# Substitutions in a nanobody against the copper chaperone NosL

The target is the copper chaperone NosL from the Bacteroidota/Chlorobiota group.

Target sequence: MKKVRNRMILLLLAAAMGLTNSACSTDPEEINFGVDQCSLCRMNISEHRFGAEIVTKKGKIFKYDAAECMLNALSLGNVNYNDAAGFYVIDASNPKQLTEGVTASYLISEKLPSPMGANLSAYSKRSDAEVKQKEHGGELKSWEDLLVKFKVR

Starting nanobody, numbered sequentially along the chain: QVQLQESGGGSVQPGGSLTLSCAASGYTNSVYVFGWFRQAPGKENEGVAAILDYFDLRTYADSVKGRFTISRDNAKDTVYLRMNSLKPEDTAIYYCASTKVPKGTGPTYQYWGQGTQVTVSS

Here is the predicted structure of the unmutated complex.
């Protein structure tokens, strides 16, 4: 009885770990501009150079109209940071295309306004962010810099 | 509990102005997001403007940008929506909404006012 029960528990645990591994997609969902709404402020996501998304460890998708809205959602605890499997941002140099937020380069520039007014844009390539900085001024930021600035950490 | 009460609605001519007020009571120092929403007859509720108090961030629907301004008076626990250059398509019931820090995937806005009617017609 005890040996058979232990084998059944082990098989159930292996199946559960296998299911969570195979069921936990971290791939982002495309943002449907003009249709999708921000998960925090419920405004339509309409500006093609901006947008953000959180994919949770359970596979739920939260979409935002701007990176600063996503950072505010994390800071406010709307979505818990530790529940996220991935953070994604629209690459301002490749409109409508999401890139990984953790590795992106960010620019805060008053000449490049963003939907929530933080003047925050994201770039998959640091060289693109540096070009925009030279053209418009502003400060380059990393993901970790933004976590501090928006009091997520 | 946070309670919200809208006021300032009414009837105006096209091109006119109105300022809506949302008085918050009951416990407001933990409310970080305020939004204005509107619902026209036969239409879904749509977001009009929001203010994220944590960094004083403000956002607007495309249909109202440049015409509407959201603001907050911290001394009076009041959120305002100043509406200029009003159009007939702005006719709706306007709702103030707010939230404390929501957990998980629940509704973004927890507290809703009763609504105030805005009518824009000749």
């Amino acid at each position: 009885m005890k040996k058979v029960r232990n084998r059944m528990i082990l098989l159930l645990l292996a199946a559960a770990m296998g299911l969570t591994n195979s069921a936990c997609s971290t791939d982002p969902e495309e943002i449907n501009f003009g249709v999708d709404q921000c998960s925090l402020c419920r405004m339509n996501i309409s500006e093609h150079r901006f947008g953000a998304e959180i994919v949770t460890k359970k596979g739920k998708i939260f979409k935002y109209d701007a990176a600063e809205c996503m950072l505010n959602a994390l800071s406010l605890g709307n979505v818990n940071y530790n529940d996220a499997a991935g953070f994604y941002v629209i690459d301002a140099s490749n409109p409508k295309q999401l890139t990984e937020g953790v590795t992106a380069s960010y620019l805060i520039s008053e000449k490049l306004p963003s939907p929530m007014g933080a003047n925050l844009s994201a770039y998959s390539k640091r060289s693109d962010a540096e070009v925009k900085q030279k053209e418009h001024g502003g400060e380059l930021k990393s993901w970790e810099d933004l976590l501090v600035k928006f009091k997520v950490r | 509990q946070v309670q919200l009460q809208e006021s300032g609605g009414g009837s105006v001519q096209p091109g006119g102005s109105l300022t809506l007020s949302c008085a918050a009571s009951g416990y407001t120092n933990s409310v970080y997001v305020f939004g204005w929403f509107r619902q026209a007859p036969g239409k879904e509720n749509e977001g009009v403007a929001a203010i994220l108090d944590y960094f004083d961030l403000r956002t607007y629907a495309d249909s109202v940008k440049g015409r509407f301004t959201i603001s907050r008076d911290n001394a009076k626990d009041t959120v305002y929506l100043r509406m200029n250059s009003l159009k007939p398509e702005d006719t709706a019931i306007y709702y103030c909404a707010s939230t404390k820090v929501p957990k998980g995937t629940g509704p973004t806005y927890q507290y809703w006012g009763q609504g105030t009617q805005v009518t824009v017609s000749s």

Every structure and outcome here reflects a prediction model's view of the interface, and none is a lab measurement.

## Round 1: G104T

Next to the starting nanobody, our first reference, the G104T variant is predicted to bind NosL worse. The substitution puts a branched side chain on a CDR3 glycine, which may restrict how the loop bends. Neither version docks reliably in the model, so there are no contacts to check that idea against. G104 stays.

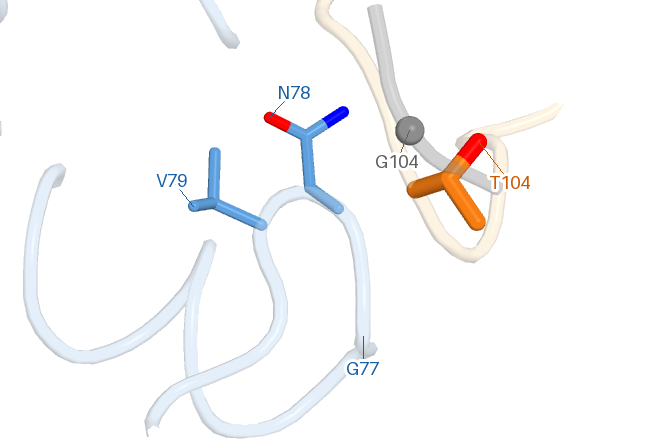
G104T, with the old residue in gray, the new one in orange and target residues G77, N78 and V79 in blue. The close-ups each come from a single predicted structure, whose polar contacts are dashed; a bond that most other predictions lack is treated as absent in the text.

## Round 2: G104R

When it comes to G104R, predicted binding gets worse too. Arginine is long and charged, quite unlike threonine, and again the binder's placement is uncertain. That both fall short suggests this CDR3 position benefits from glycine's small size or backbone freedom.

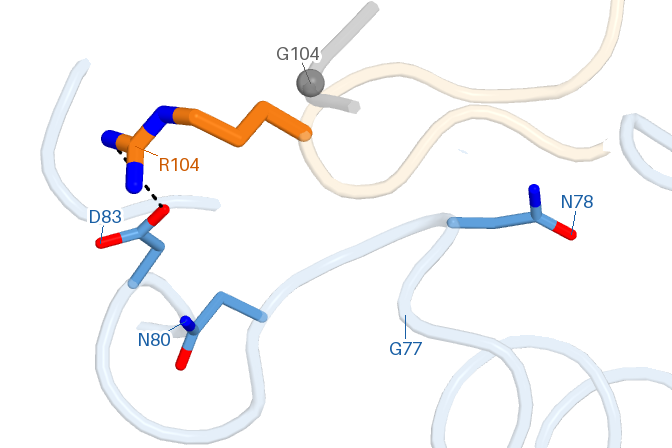
G104R beside target residues G77, N78, N80 and D83.

## Round 3: V101F

Grafting V101F onto the reference loosens its modelled grip on the target. A compact aliphatic side chain in CDR3 becomes a large aromatic one. Bulk could be the problem, but without a dependable pose on either side that is only a guess. V101 stays.

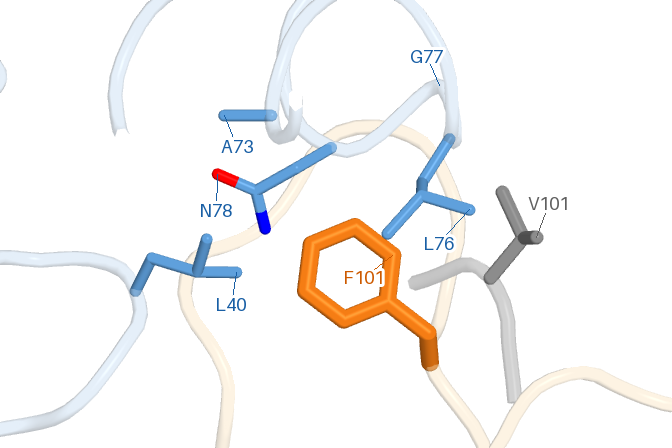
V101F with target residues L40, A73, L76, G77 and N78.

## Round 4: P102H

With P102H, the binder is expected to bind about as well as before. Histidine frees the CDR3 backbone from proline's ring and adds a polar side chain, yet the model still settles on no clear binding mode. The substitution is not carried forward.

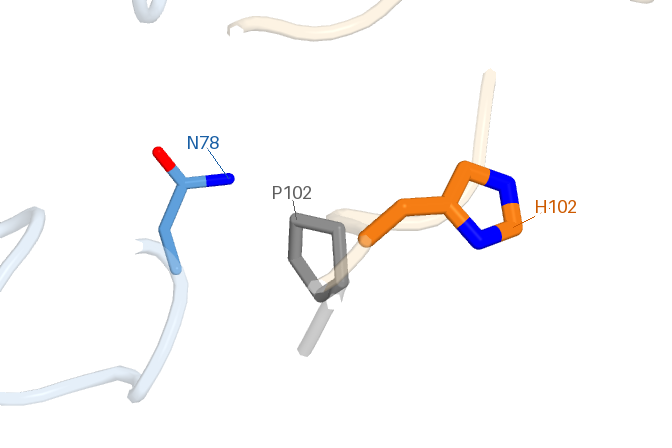
P102H next to target residue N78.

## Round 5: Y54L

The predicted affinity conferred by Y54L exceeds that of the reference. With tyrosine at this CDR2 position the complex is poorly defined. With leucine a credible pose appears, and L54 rests against target L76.

Two leucines make a natural hydrophobic pair, and the smaller side chain may fit where tyrosine's rigid ring and hydroxyl do not. The Y54L variant becomes the reference.

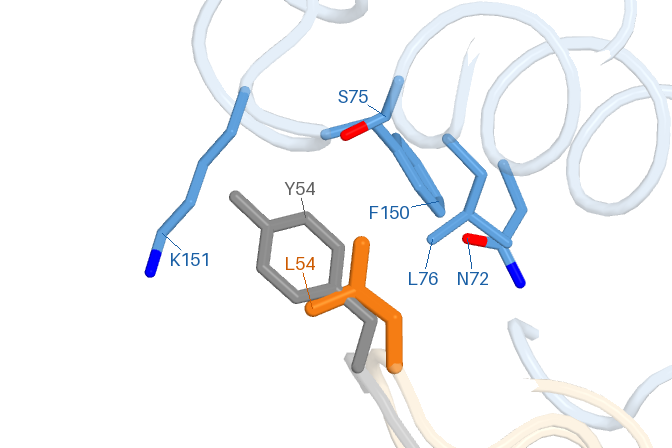
Y54L among target residues N72, S75, L76, F150 and K151.

## Round 6: V101F on the Y54L background

Next to the new reference, the V101F variant is predicted to bind far worse. This time there is a pose to read: binder V101 nestles against target L76 and N78. With phenylalanine, the model can no longer place the nanobody reliably. The likely explanation is a space that fits valine but cannot take a ring, which agrees with round 3.

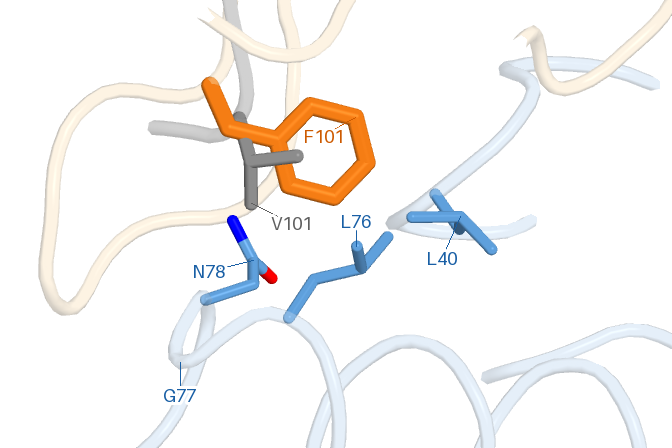
V101F with target residues L40, L76, G77 and N78.

## Round 7: A50G

As for A50G, computed binding gets much worse. The methyl group of A50, in CDR2, touches target M43, and with glycine the defined pose is lost. Glycine removes that small hydrophobic contact and also makes the backbone more flexible. Either effect could be responsible, and A50 stays.

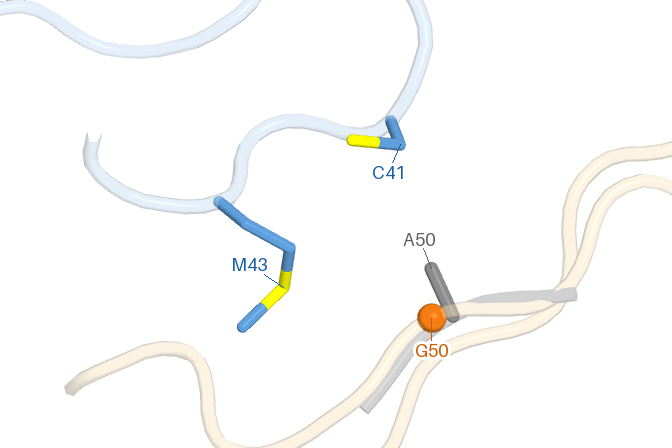
A50G beside target residues C41 and M43.

## Round 8: R58Y

Putting R58Y into the reference weakens its predicted hold on NosL. In CDR2, R58 makes a backbone-to-backbone hydrogen bond with target M116, while the tyrosine variant has no trustworthy pose.

Tyrosine has the same backbone atoms to offer, so the contact alone doesn't explain the loss. The side chain may influence how this stretch of CDR2 sits. Arginine is retained.

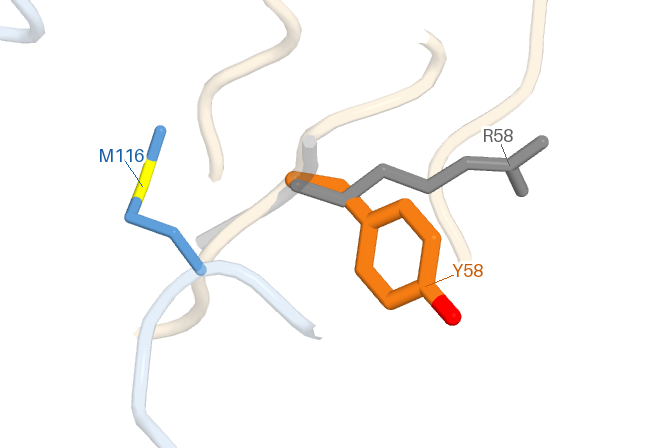
R58Y next to target residue M116.

## Round 9: T59N

With T59N, the binder may well bind just as before, going by the prediction. T59 in CDR2 lies against target C41, M43 and M116. Asparagine keeps both methionine contacts, gives up target C41, and picks up target P115 and a hydrogen bond to target D65.

This looks like an even trade, perhaps because a polar group must shed water to make its new bond. The reference keeps T59.

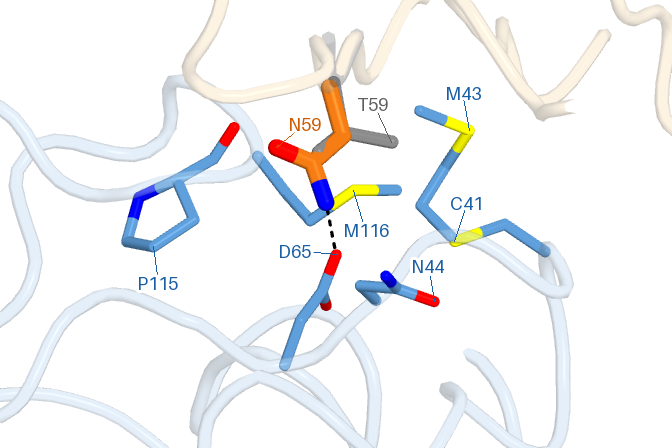
T59N with target residues C41, M43, N44, D65, P115 and M116.

## Round 10: Y32Q

The computed affinity with Y32Q exceeds that of the reference. Y32, in CDR1, has no consistent contact with NosL, whereas Q32 reaches target L76, the leucine also engaged by binder L54.

Glutamine is slimmer and more flexible than tyrosine, and its methylene groups can lie along a leucine while the amide stays in water. That may account for the gain, though simply removing the ring could also help. The reference now carries Y32Q and Y54L.

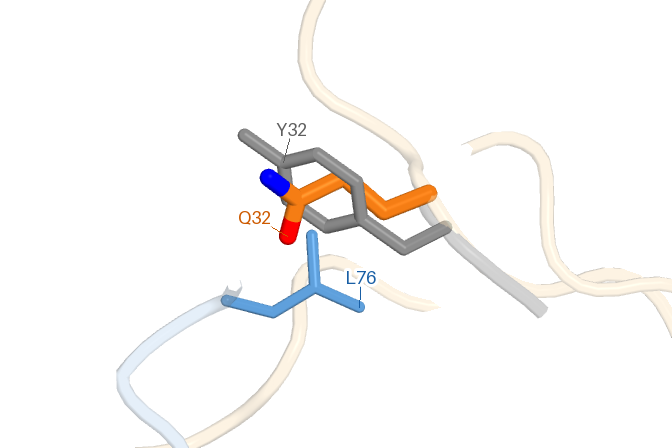
Y32Q beside target residue L76.

## Round 11: T105W

Compared with the reference, the T105W variant binds worse in the model. T105, in CDR3, only grazes target K60 and F62, and tryptophan does make a fuller contact with that phenylalanine. Elsewhere, however, binder framework residue F37 comes off target R42, and binder T59 loses the hydrogen bond it makes to target D65 in this reference.

The large indole seems to win its local contact by shifting the rest of the binder. T105 stays.

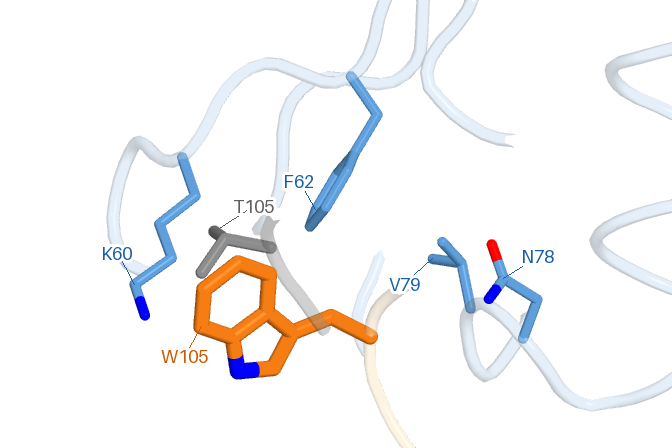
T105W, with the old binder laid onto the new pose, near target residues K60, F62, N78 and V79.

## Round 12: A50W

When it comes to A50W, predicted binding gets far worse. In the current reference, binder A50 just brushes target C41, which might suggest room to grow. With tryptophan, though, no reliable pose remains, probably because the ring is much too large for the space. Taken with A50G, this points to a CDR2 position that prefers a small side chain to either a bulky one or none.

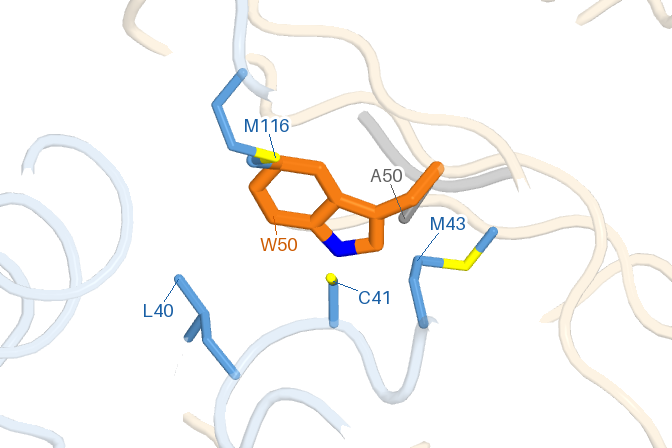
A50W among target residues L40, C41, M43 and M116.

## Round 13: T99I

Grafting T99I onto the reference greatly improves its predicted grip. T99, near the start of CDR3, makes no lasting contact with the target, while I99 packs against target C41 and R42. Isoleucine keeps threonine's branched shape but replaces the hydroxyl with an ethyl group, which suits a cysteine and the aliphatic stem of an arginine.

The effects spread. Binder A50 regains target M43, binder K103 meets target G77, and binder G104 forms a backbone-to-backbone hydrogen bond with that same glycine. In exchange, binder L57 leaves target N72, and binder T59 loses its contact with target C41 and its hydrogen bond to target D65.

My reading is that a hydrophobic anchor at the base of CDR3 helps seat the whole loop. T99I joins Y32Q and Y54L in the reference.

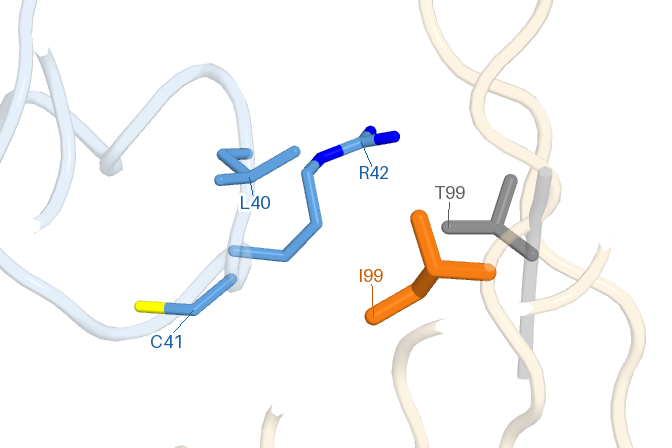
T99I, with the old binder laid onto the new pose, near target residues L40, C41 and R42.

## Round 14: V101I

With V101I, the binder is expected to bind far less avidly. V101 in CDR3 now sits among target L40, L76 and N78. Isoleucine holds on to L40 and N78 but loses L76.

That is a small visible change for so large a drop, so the contacts explain it only in part. Together with both V101F results, it suggests a snug site where even one extra carbon is unwelcome. Valine stays.

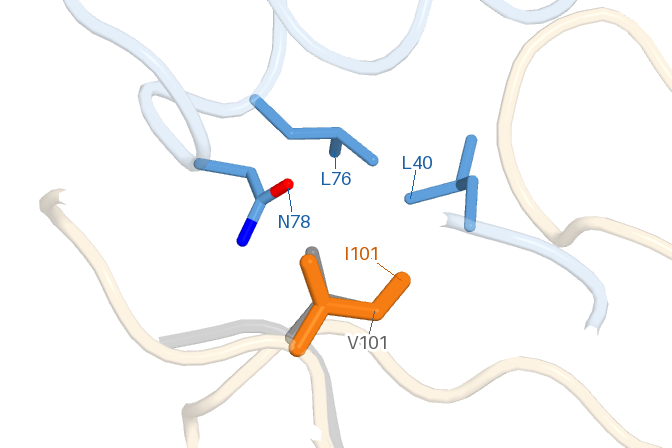
V101I with target residues L40, L76 and N78.

## Round 15: F55I

The modelled affinity conferred by F55I trails that of the reference. F55, in CDR2, lies against target F150 and K151, where its ring can meet another aromatic and a lysine's hydrocarbon chain. Isoleucine contacts target N72 instead.

Its neighbours suffer as well: binder L54 loses target L76, binder L57 loses target E68, and binder R58 loses its backbone hydrogen bond with target M116. The ring's reach appears to help position CDR2, so F55 is kept.

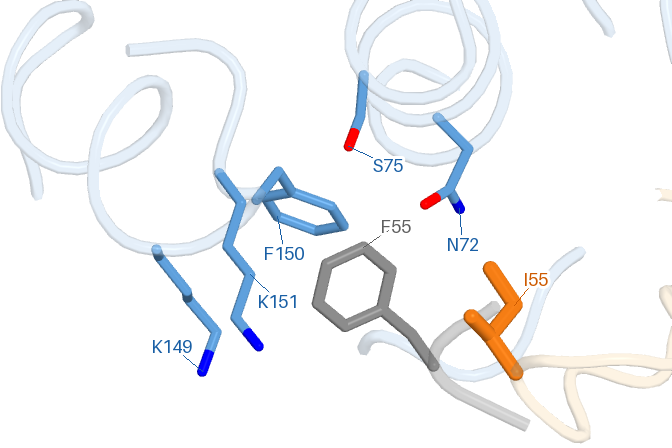
F55I among target residues N72, S75, K149, F150 and K151.

## Round 16: T105S

Next to the reference, the T105S variant is predicted to bind about equally well. Binder T105 is much more engaged than it was in round 11. It packs against target F62, V79 and D83, pairs its backbone with that of target N78, and hydrogen bonds to target D83 and the backbone of target N80.

Serine keeps all of this except the F62 contact and adds a backbone hydrogen bond to target K60, while binder G106 loses its backbone pairing with target N78. The shared hydroxyl and small size probably matter more than threonine's methyl. With no clear gain, T105 stays.

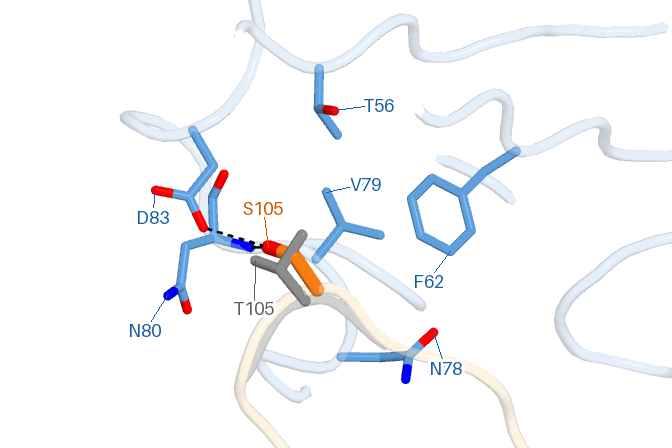
T105S with target residues T56, F62, N78, V79, N80 and D83.

## Round 17: T105Y

As for T105Y, computed binding gets far worse. Of threonine's contacts, tyrosine retains only the backbone pairing with target N78. Binder G106 also loses its hydrogen bonds to that asparagine, and binder I99 comes away from target C41. A regained contact between binder L57 and target N72 does not compensate.

Tyrosine has a hydroxyl too, but presumably carries it too far from the backbone to reach the same partners. As with tryptophan, a large ring here seems to disturb contacts elsewhere. The substitution is dropped.

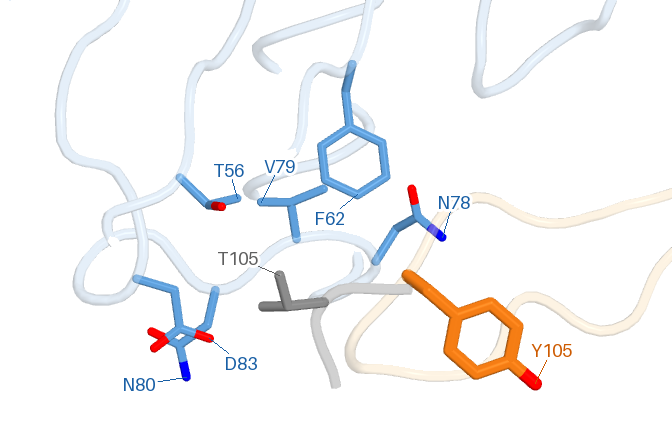
T105Y with target residues T56, F62, N78, V79, N80 and D83.

## The final design: Y32Q, Y54L and T99I

The best design carries Y32Q, Y54L and T99I. It is predicted to bind far better than the starting nanobody, and its interface is modelled with confidence.

Final sequence: QVQLQESGGGSVQPGGSLTLSCAASGYTNSVQVFGWFRQAPGKENEGVAAILDLFDLRTYADSVKGRFTISRDNAKDTVYLRMNSLKPEDTAIYYCASIKVPKGTGPTYQYWGQGTQVTVSS

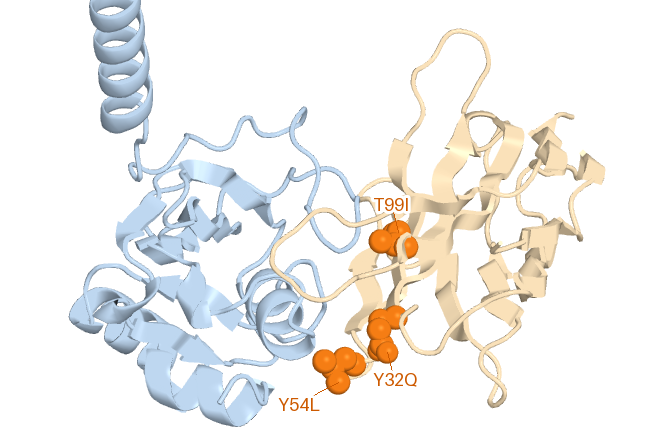
The whole final complex, with NosL in pale blue, the nanobody in pale orange and the side chains from Y32Q, Y54L and T99I as orange spheres.

## What NosL wants from a binder

The predictions favor closely fitted aliphatic side chains against two target patches, L40 to M43 and the area around L76. On the binder, that means isoleucine at 99 against target C41 and R42, alanine at 50 against target M43, leucine at 54 against target L76, and valine at 101 among target L40, L76 and N78. Glutamine is favored over tyrosine at binder position 32, although it has no steady contact in the final model.

In CDR2, the models prefer to keep binder F55 against target F150 and K151, and binder R58, whose backbone pairs with target M116. Binder position 59 tolerates threonine or asparagine in the background tested.

In CDR3, they favor a loop whose backbone, from P102 to G106, can hydrogen bond with target G77 and N78. Binder position 105 does best with a small hydroxyl side chain, threonine or serine, facing target N80 and D83. Glycine is preferred at binder position 104, though that evidence comes from designs without a settled pose.

What the predictions mostly argue against is added bulk: tryptophan at binder position 50, phenylalanine or even isoleucine at 101, and tryptophan or tyrosine at 105. They also disfavor trimming side chains that already fit, so keep the binder's methyl at 50 and its ring at 55.